# Fitting a helical minibinder to an arginine-rich surface of PaaD

The site on the phenylacetic acid degradation protein PaaD from Agromyces poses a mixed chemical problem. Its strands expose small and aliphatic residues, but these lie among arginines, serines and threonines, with polar loops alongside. A binder has to cover the nonpolar patches while leaving charges and hydrogen-bonding groups either paired or solvated.

Target sequence: MTDAATEPAINREMMQRDRAAAWLGLVVERDDPGHAVVSMVVREEMTNGFGITHGGIVFALADTAFAISCNEDERVTVAAGADIAFLKSTVPGQTLTATAVRRTRSGRTGLYDVSVVDEHGEAVAEFRGRSISTNRTF

Starting binder, 84 residues: GLTEEKRELMRFAYEGMLKSLDQLEEIVKKLPKKDRKRLMKELKRLRKNFRKKLKNIEKVTLEETDQSIDDYFDFYFEVIEKSQ

In silico complex, binder last:
């Protein structure tokens, strides 16, 4: 099963056991070293008290894309820090897509940008994650 | 040749590891005496080293930073393992 068409590992083991991602209904659209695309559909139970998507849910989507993109090799890489700017509220029924890309990598550390857009391509959030690679392997 | 972004990443890593060492210190203080003295000594050694690196960040190489990160995770995982 290791032909050229499977270079991107959408079916990566770290995602198989991710119960939070399963609950969120995340779909991994792309999984390349330093480049991940993840989408989800906003559900009614994901709203805050104002009836819009809870910021923590948007963060979880972006964080998942970040986590996939920064685990580029055999070392377990974790978040060392992240920040998010919320640009537009969303509501149940909308499809959100997070695109994470490597901005730079410096040995054990890395910096990744995640853009979250709605189904019309309008900016929903911007996320920046700082990664650190541990000395453990998968 | 470190770029400004890479230097900022290095600084962020040292700052984060130092804050993590403060939290790990609280765990080490609660360990049995046989581990507590040795691990506290190692923690203080790492803290001193990382503070020195941070003060001289412009002279710190990527290889030195990678070594510091490996040393940190060696310590981190040992503390977690002993605390279970």
């Amino acid at each position: 099963m290791t032909d050229a068409a499977t270079e991107p590992a959408i079916n990566r083991e770290m995602m198989q056991r991710d119960r939070a991602a399963a609950w969120l209904g995340l779909v991994v659209e792309r999984d390349d070293p330093g480049h991940a695309v993840v989408s989800m559909v906003v559900r009614e139970e994901m709203t805050n008290g104002f009836g819009i998507t809870h910021g923590g849910i948007v963060f979880a989507l972006a964080d998942t894309a970040f986590a996939i993109s920064c685990n580029e090799d055999e070392r377990v890489t974790v978040a060392a820090g992240a920040d998010i700017a919320f640009l537009k509220s969303t509501v149940p029924g909308q499809t959100l897509t997070a695109t994470a890309v490597r901005r730079t990598r410096s040995g054990r550390t890395g910096l990744y940008d995640v853009s979250v857009v709605d189904e019309h391509g309008e900016a929903v959030a911007e996320f920046r994650g700082r990664s650190i690679s541990t000395n453990r392997t998968f | 040749g470190l770029t400004e972004e890479k230097r900022e990443l290095m600084r962020f890593a040292y700052e984060g590891m130092l804050k993590s060492l403060d939290q790990l210190e609280e765990i080490v203080k609660k360990l049995p005496k046989k581990d507590r003295k040795r691990l506290m000594k190692e923690l203080k050694r790492l803290r001193k080293n990382f503070r020195k690196k941070l003060k001289n960040i412009e002279k710190v190489t990527l290889e030195e930073t990678d070594q510091s990160i490996d040393d940190y995770f060696d310590f981190y995982f040992e503390v977690i393992e002993k605390s279970q």

All structures and outcomes here were predicted by computation, and none was measured. In the starting model, binder helices 1 and 3 faced the target.

## Mutant 1: L9V, F77S

Binder L9, on helix 1, lay against target T109, G110, L111 and R130, while F77, on helix 3, rested on target R136. Set against the starting design, the L9V/F77S mutant was predicted to bind far worse and could not be placed reliably. Shorter side chains probably sacrificed packing on both helices, though their effects could not be separated.

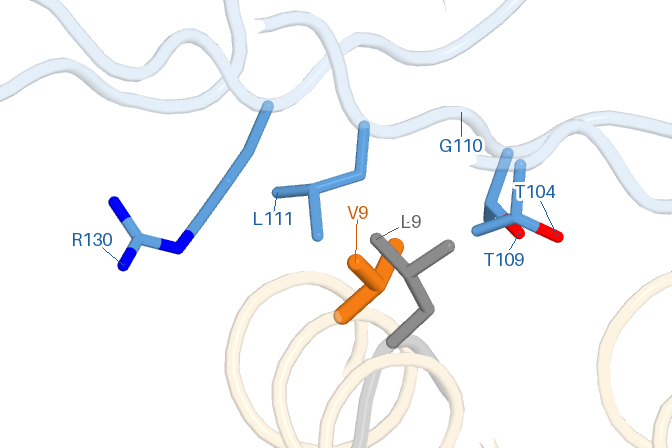
L9V near target T109, G110, L111 and R130, with the old side chain gray, the new one orange and target residues blue. Only one of the repeated predictions is pictured each time, with dashes for its possible hydrogen bonds; the text goes by what most predictions agree on, which may be fewer bonds.

## Mutant 2: I69W, F73S

On helix 3, I69 touched target R108 and I132, and F73 touched target I132 and T134. The computed effect of I69W with F73S was a large reduction in binding, with no dependable pose. Tryptophan may have crowded position 69, or serine may have left I132 exposed.

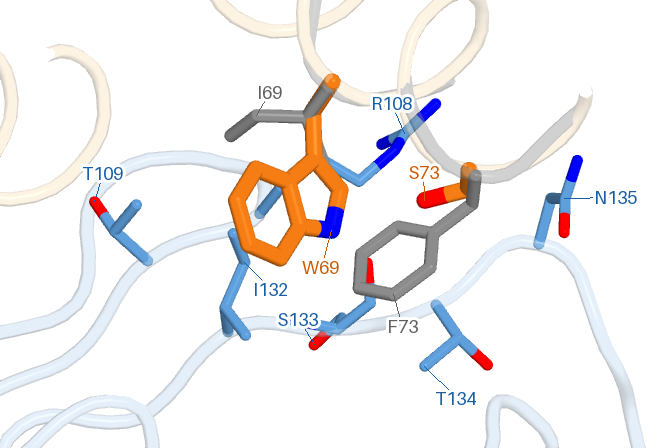
I69W and F73S, overlaid on the starting pose, near target R108, I132 and T134.

## Mutant 3: K6Q, F73W

Binder K6, on helix 1, leaned on target S106, and F73 covered target I132 and T134. Swapping in K6Q and F73W gave a stronger predicted binder, which became the current lead.

Q6 hydrogen-bonded to S106. W73 lay against target T134 and N135 and hydrogen-bonded to the backbone of target S133. An indole keeps an aromatic face while adding an NH donor that phenylalanine lacks, which plausibly suited the end of this strand. Either edit could have supplied the gain.

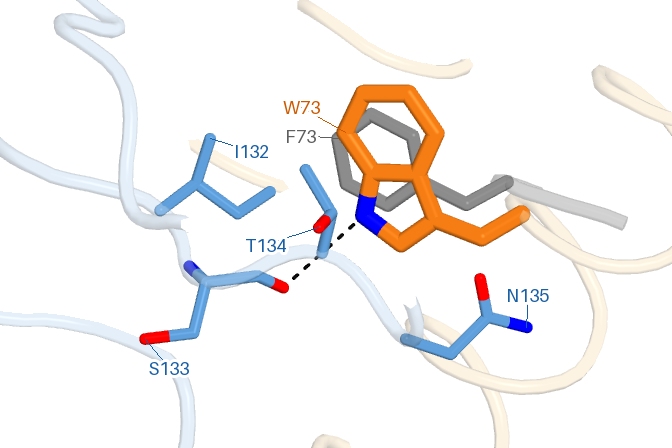
F73W beside target I132, S133, T134 and N135.

## Mutant 4: M10Q, D66N

M10, on helix 1, had no lasting target contact. D66, on helix 3, touched target G107 and held R108 through packing, a salt bridge and a hydrogen bond to its backbone. When the binder took on M10Q and D66N, its modelled engagement was enhanced, and this became the current lead.

N66 kept the packing and backbone bond with R108 but lost the salt bridge and the G107 contact. Binder Q6 moved its hydrogen bond to target T104 while resting on S106. The charge at 66 thus seemed dispensable, although the contacts did not clearly explain the gain.

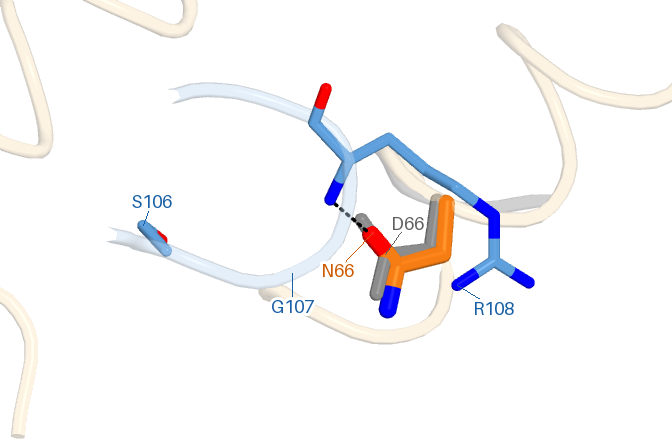
D66N beside target S106, G107 and R108.

## Mutant 5: Q6D, I69Q, D70E, W73Q

In the current lead, Q6 bonded to target T104, I69 touched target R108 and I132, and D70 formed salt bridges with target R75 and R108. W73 met target V78 as well as S133 through N135. Predicted binding after Q6D, I69Q, D70E and W73Q was much weaker, and the pose was uncertain. Replacing two hydrophobic side chains with glutamine was a plausible cause.

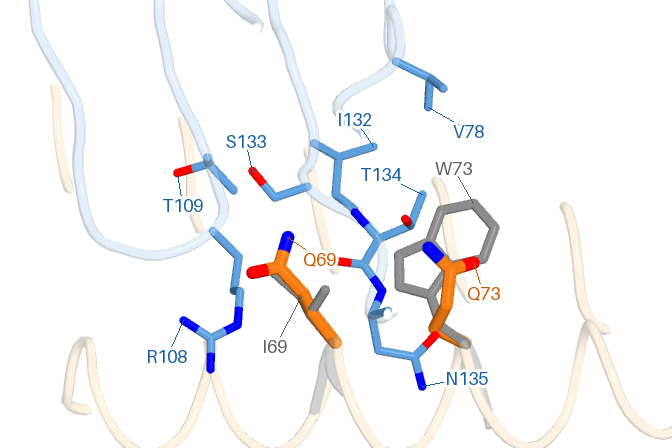
W73Q and I69Q, overlaid on the lead's pose, near target V78, R108 and I132 through N135.

## Mutant 6: A13S, L62K, D74P, F77V

Binder A13 grazed target T109 and I132. Along helix 3, L62 touched target S106, D74 hydrogen-bonded to target N135, and F77 met target R136. Against the current lead, the mutant carrying A13S, L62K, D74P and F77V was computed to be far inferior, with no credible placement. Proline may have distorted helix 3, compounding any lost packing.

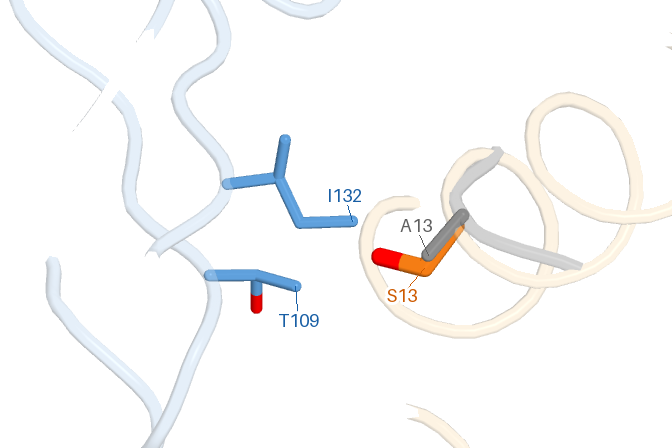
A13S, overlaid on the lead's pose, near target T109 and I132.

## Mutant 7: K52R, I69L, D70L, W73E

K52, on helix 2, made no persistent contact, whereas I69, D70 and W73 together engaged target R75, R108 and I132 through N135. The predicted effect of K52R, I69L, D70L and W73E was a steep drop in binding, without a settled pose. Leucine could not replace the salt bridges of D70, nor glutamate the indole face, and either loss may have mattered.

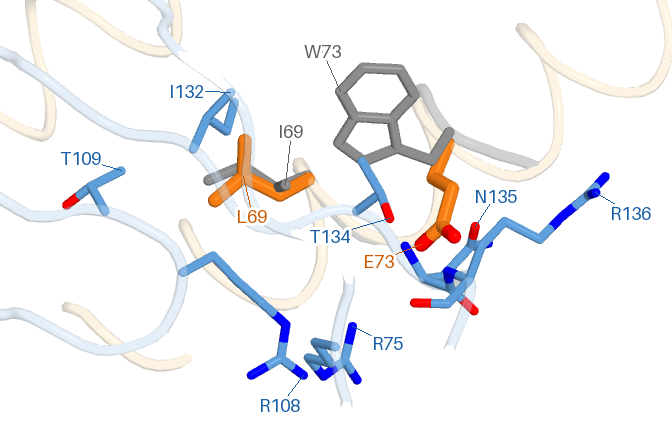
W73E and I69L, overlaid on the lead's pose, near target R108, I132, T134 and N135.

## Mutant 8: K19R, T61S

Neither K19, on helix 1, nor T61, in a binder loop, touched the target consistently. Swapping in K19R and T61S left an about equally good predicted binder, and the current lead stayed. Both new residues also remained off the interface, which probably explained why these conservative edits mattered little.

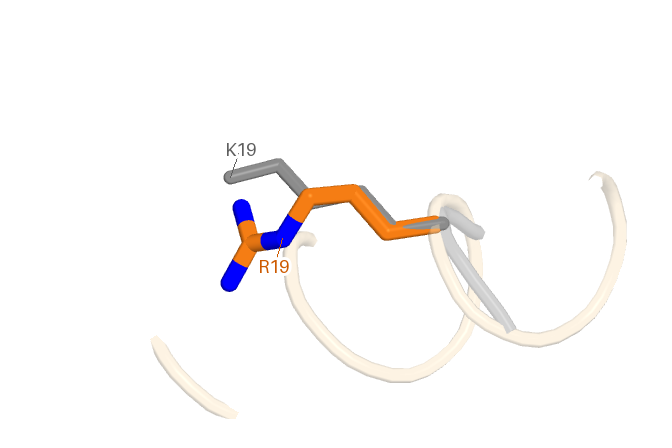
K19R, with no target residue near enough to draw.

## Mutant 9: L9K, L62A

Binder L9 covered target T109 through L111 and R130, and L62 touched target S106. With L9K and L62A, expected engagement was severely impaired, and no trustworthy pose emerged. Lysine would bring positive charge onto a partly nonpolar patch beside R130, a likely penalty, though trimming L62 could also have contributed.

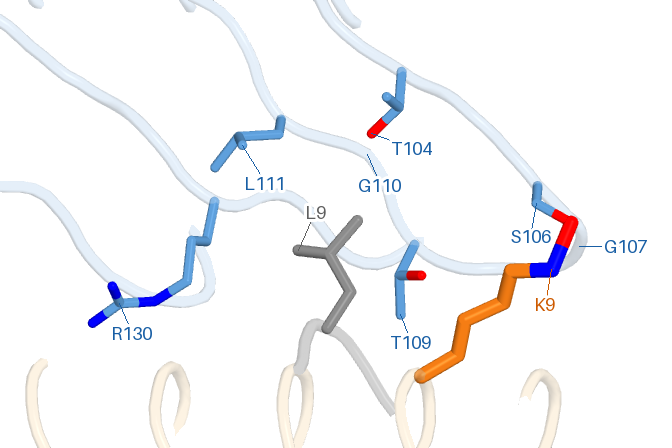
L9K near target T109, G110, L111 and R130.

## Mutant 10: N66E, D70L, W73Q, F77Q

N66 bonded to the backbone of target R108, D70 paired with target R75 and R108, and W73 and F77 covered target T134 through R136. Modelled binding after N66E, D70L, W73Q and F77Q was far weaker, with the binder's position unresolved. Losing a hydrogen-bond donor, a paired carboxylate and two aromatic rings probably stripped too much from helix 3.

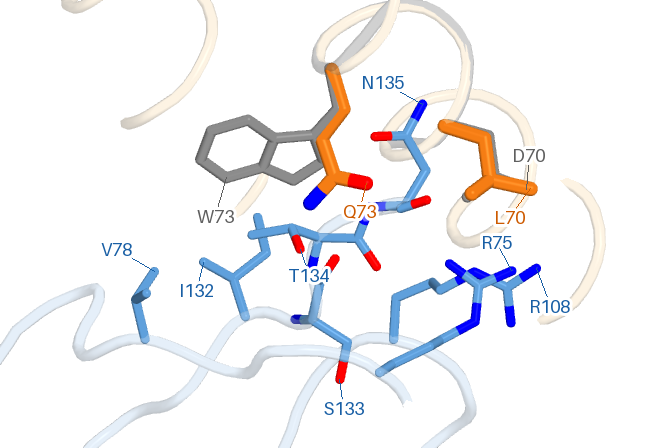
W73Q and D70L, overlaid on the lead's pose, near target R75, R108, T134 and N135.

## Mutant 11: F12M, D70E, D74N, E81R

F12, on helix 1, lay over target A80, G81 and R130. D70 bridged target R75 and R108, D74 bonded to target N135, and E81 had no stable partner on the target. Compared with the current lead, the mutant with F12M, D70E, D74N and E81R was predicted to bind far worse.

M12 retained only R130. E70 kept R108 and bonded to N135 through its own backbone, but lost R75. N74 still bonded to N135, R81 remained unengaged, and binder Q6 lost its bond to target T104. The likely costs included the flat ring over two small residues and the second salt bridge.

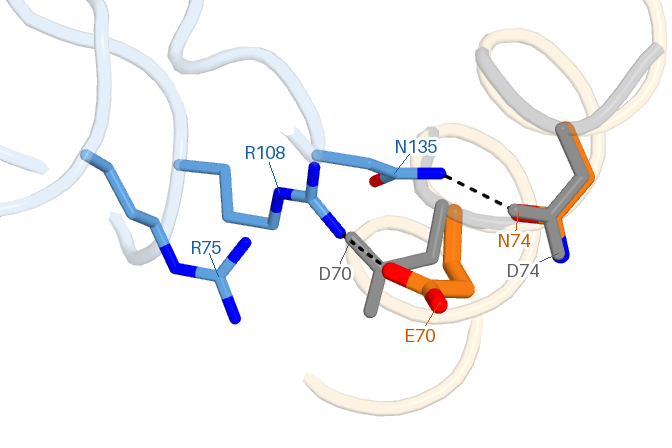
D70E and D74N beside target R75, R108 and N135.

## Mutant 12: L9M, K19R, N49S, D74S

L9 sat on target T109 through L111 and R130, and D74 bonded to target N135. Binder K19 and N49, the latter on helix 2, made no regular contact. The computed effect of L9M, K19R, N49S and D74S was an improvement in binding, and all four passed into the current lead.

M9 kept T109 through L111 but reached target T104 in place of R130. S74 preserved the N135 bond, and binder E5 gained packing against L111. Flexible methionine or compact serine may have fitted more comfortably, but no single edit could be credited.

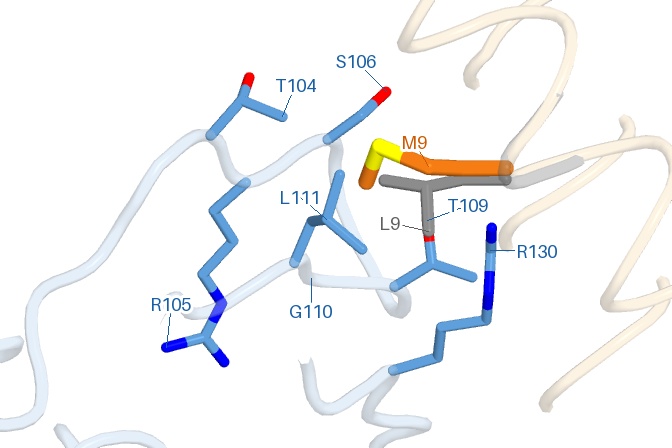
L9M among target T104, T109, G110, L111 and R130.

## Mutant 13: E5K, F12L, N66A, I69R

E5 formed a salt bridge with target R103, and F12 covered target A80, G81 and R130. N66 and I69 both met target R108, with I69 also on I132. Swapping in E5K, F12L, N66A and I69R produced a much weaker predicted binder, lacking a reliable pose. Two new positive charges near target arginines suggested repulsion, on top of losing a ring and a hydrogen bond.

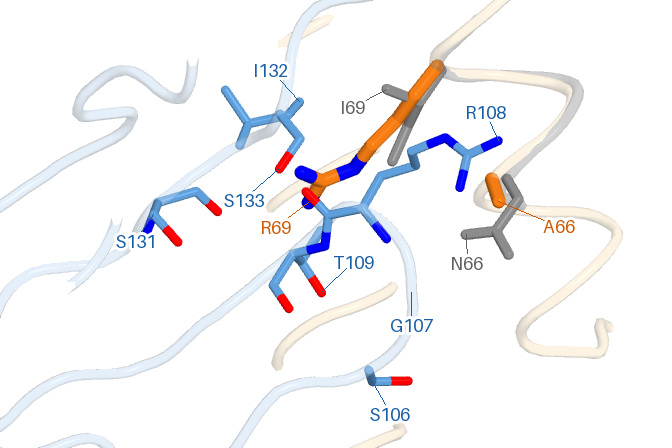
I69R and N66A, overlaid on the lead's pose, near target G107, R108 and I132.

## Mutant 14: M9L, I57L

M9 touched target T104 and T109 through L111, while I57, on helix 2, had no sustained contact. When the binder took on M9L and I57L, predicted engagement was roughly preserved, and the current lead was retained.

L9 traded T104 for target R130. Binder Q6 gained a bond to the backbone of target R105, E81 paired with target R136, and E5 left L111. Leucine and methionine appeared interchangeable, arguing against L9M alone explaining the gain in mutant 12.

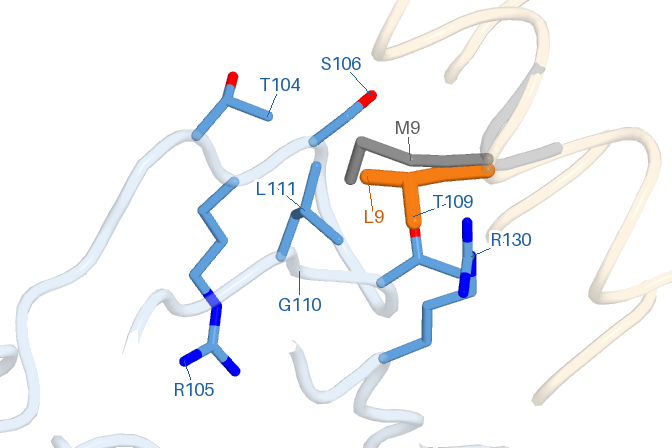
M9L among target T104, T109, G110, L111 and R130.

## Mutant 15: M9A, I69V

M9 spanned target T104 and T109 through L111, and I69 lay against target R108 and I132. Set against the current lead, the M9A/I69V mutant was far inferior in computed binding.

A9 only brushed T109 and G110, whereas V69 kept both partners. Nearby, binder Q6 switched its bond from T104 to target S106, and binder E8 picked up target L111 and R128. Lost packing at position 9 seemed the likelier cause, although the smaller valine may have added to it.

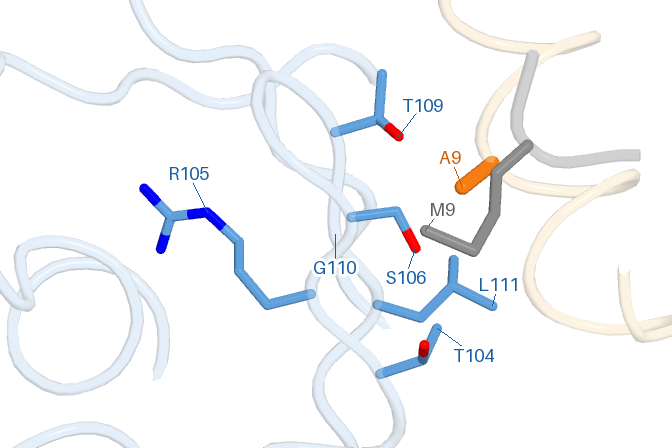
M9A near target T104, T109, G110 and L111.

## Mutant 16: D70A, S74D

D70 paired with target R75 and R108, and S74 bonded to target N135. The predicted effect of D70A with S74D was a large loss of binding, with no convincing pose. Earlier leads had accommodated aspartate at 74, so removal of the D70 salt bridges was the stronger suspect. A carboxylate one helical turn away apparently could not substitute.

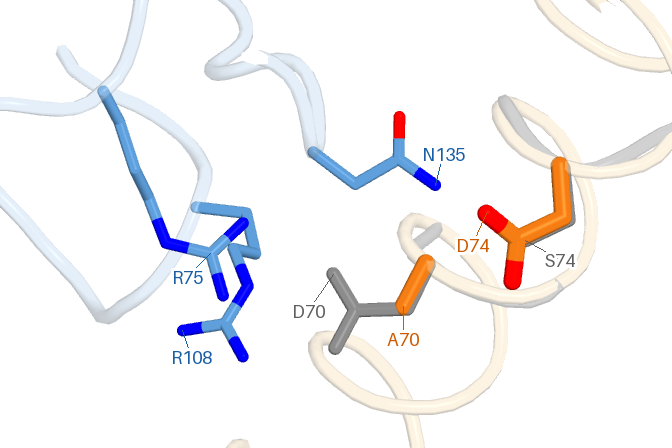
S74D and D70A, overlaid on the lead's pose, near target R75, R108 and N135.

## Mutant 17: L62Q, F77H

Toward opposite ends of helix 3, L62 rested on target S106 and F77 on target R136. Swapping in L62Q and F77H left a weaker predicted binder.

Both positions nevertheless kept their packing partners. Q62 also touched target G107 and hydrogen-bonded to its backbone and to S106, while H77 bonded to target N135 and R136. The contacts alone did not explain the decline; perhaps the new bonds failed to repay the cost of desolvating polar groups.

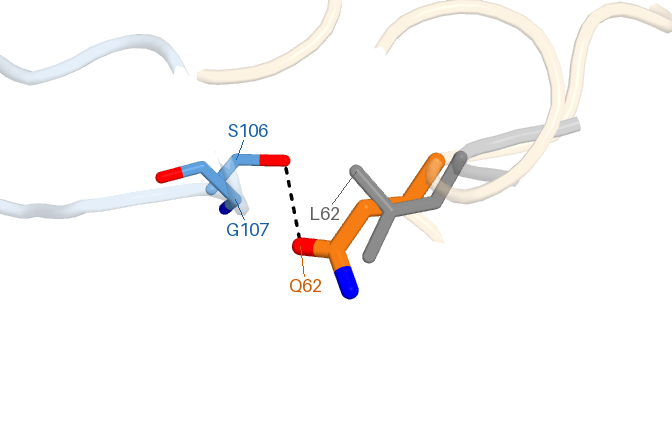
L62Q beside target S106 and G107.

## Mutant 18: I69L, W73E

I69 touched target R108 and I132, while W73 covered target V78, T134 and N135 and bonded to the S133 backbone. With I69L and W73E, modelled engagement was greatly impaired, and the binder had no clear placement. Glutamate offers neither the indole's surface nor its donor, which probably outweighed any attraction to this basic site. The altered branching at 69 may also have hurt.

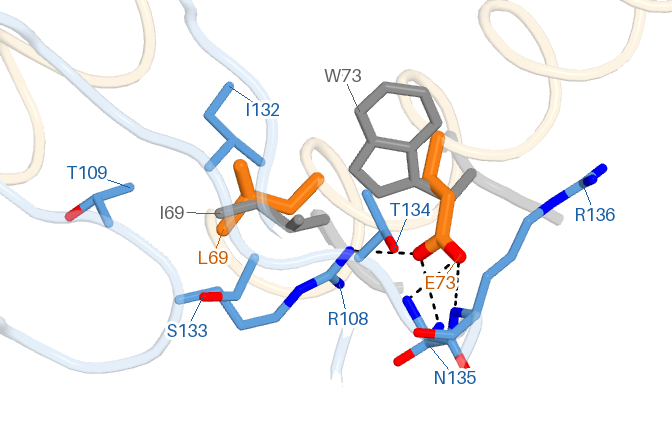
W73E and I69L near target R108 and I132 through N135.

## Mutant 19: Q6H, I69L, D70T, W73H

Q6 met target T104 and S106, while I69, D70 and W73 engaged target R75, V78, R108 and I132 through N135. Predicted binding after Q6H, I69L, D70T and W73H was much weaker, and the pose was doubtful. Threonine removed the charge at 70 and histidine offered a smaller ring at 73, both plausible contributors.

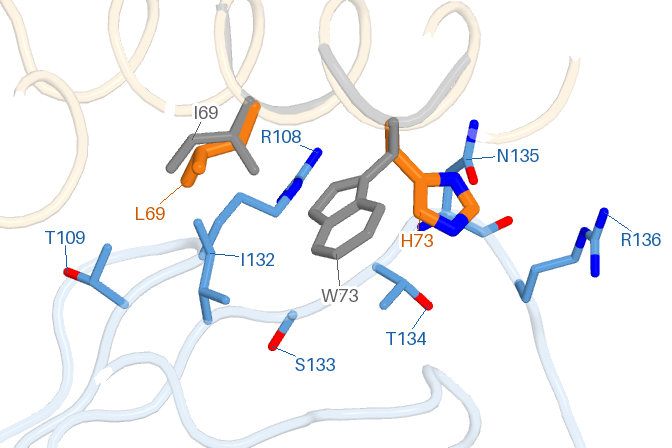
W73H and I69L, overlaid on the lead's pose, near target R108 and I132 through N135.

## What this target wants from a binder

The best design was mutant 12, predicted to bind far better than the start and with a confidently modelled interface. It carried K6Q, L9M, M10Q, K19R, N49S, D66N, F73W and D74S.

Final sequence: GLTEEQREMQRFAYEGMLRSLDQLEEIVKKLPKKDRKRLMKELKRLRKSFRKKLKNIEKVTLEETNQSIDDYWSFYFEVIEKSQ

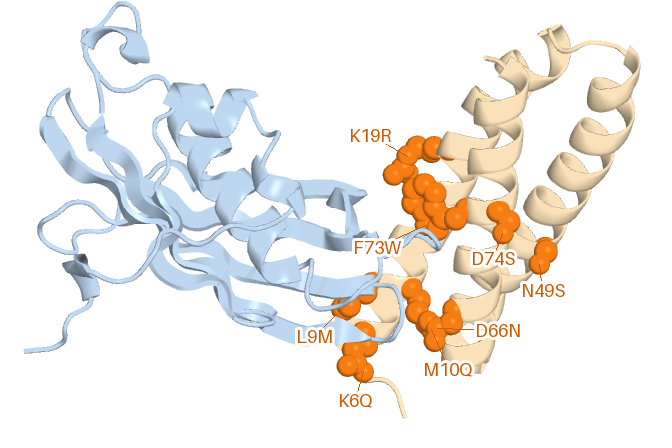
The final complex, with the target pale blue, the binder pale orange and side chains that differ from the start as orange spheres.

Because edits always came in groups, the preferences at single positions remained inferences. On helix 1, the predictions favored methionine or leucine at 9 over target T109 through L111, and phenylalanine at 12 over target A80 and G81. Beside these, glutamate at 5 paired with target R103, and glutamine at 6 bonded to target T104.

On helix 3, they favored isoleucine at 69 against target I132, aspartate at 70 between target R75 and R108, and tryptophan at 73 for both packing and a bond to the target S133 backbone. Neutral polar residues sufficed at 66 and 74 to hydrogen-bond with the target R108 backbone and N135. Leucine at 62 and phenylalanine at 77 together outperformed a more polar pair.

The predictions argued against shrinking or charging position 9, removing the carboxylate at 70, replacing the large ring at 73 with a smaller polar group, placing positive charge beside target arginines, or putting proline in helix 3. They favored hydrogen bonds that came with the hydrophobic side chains still in place.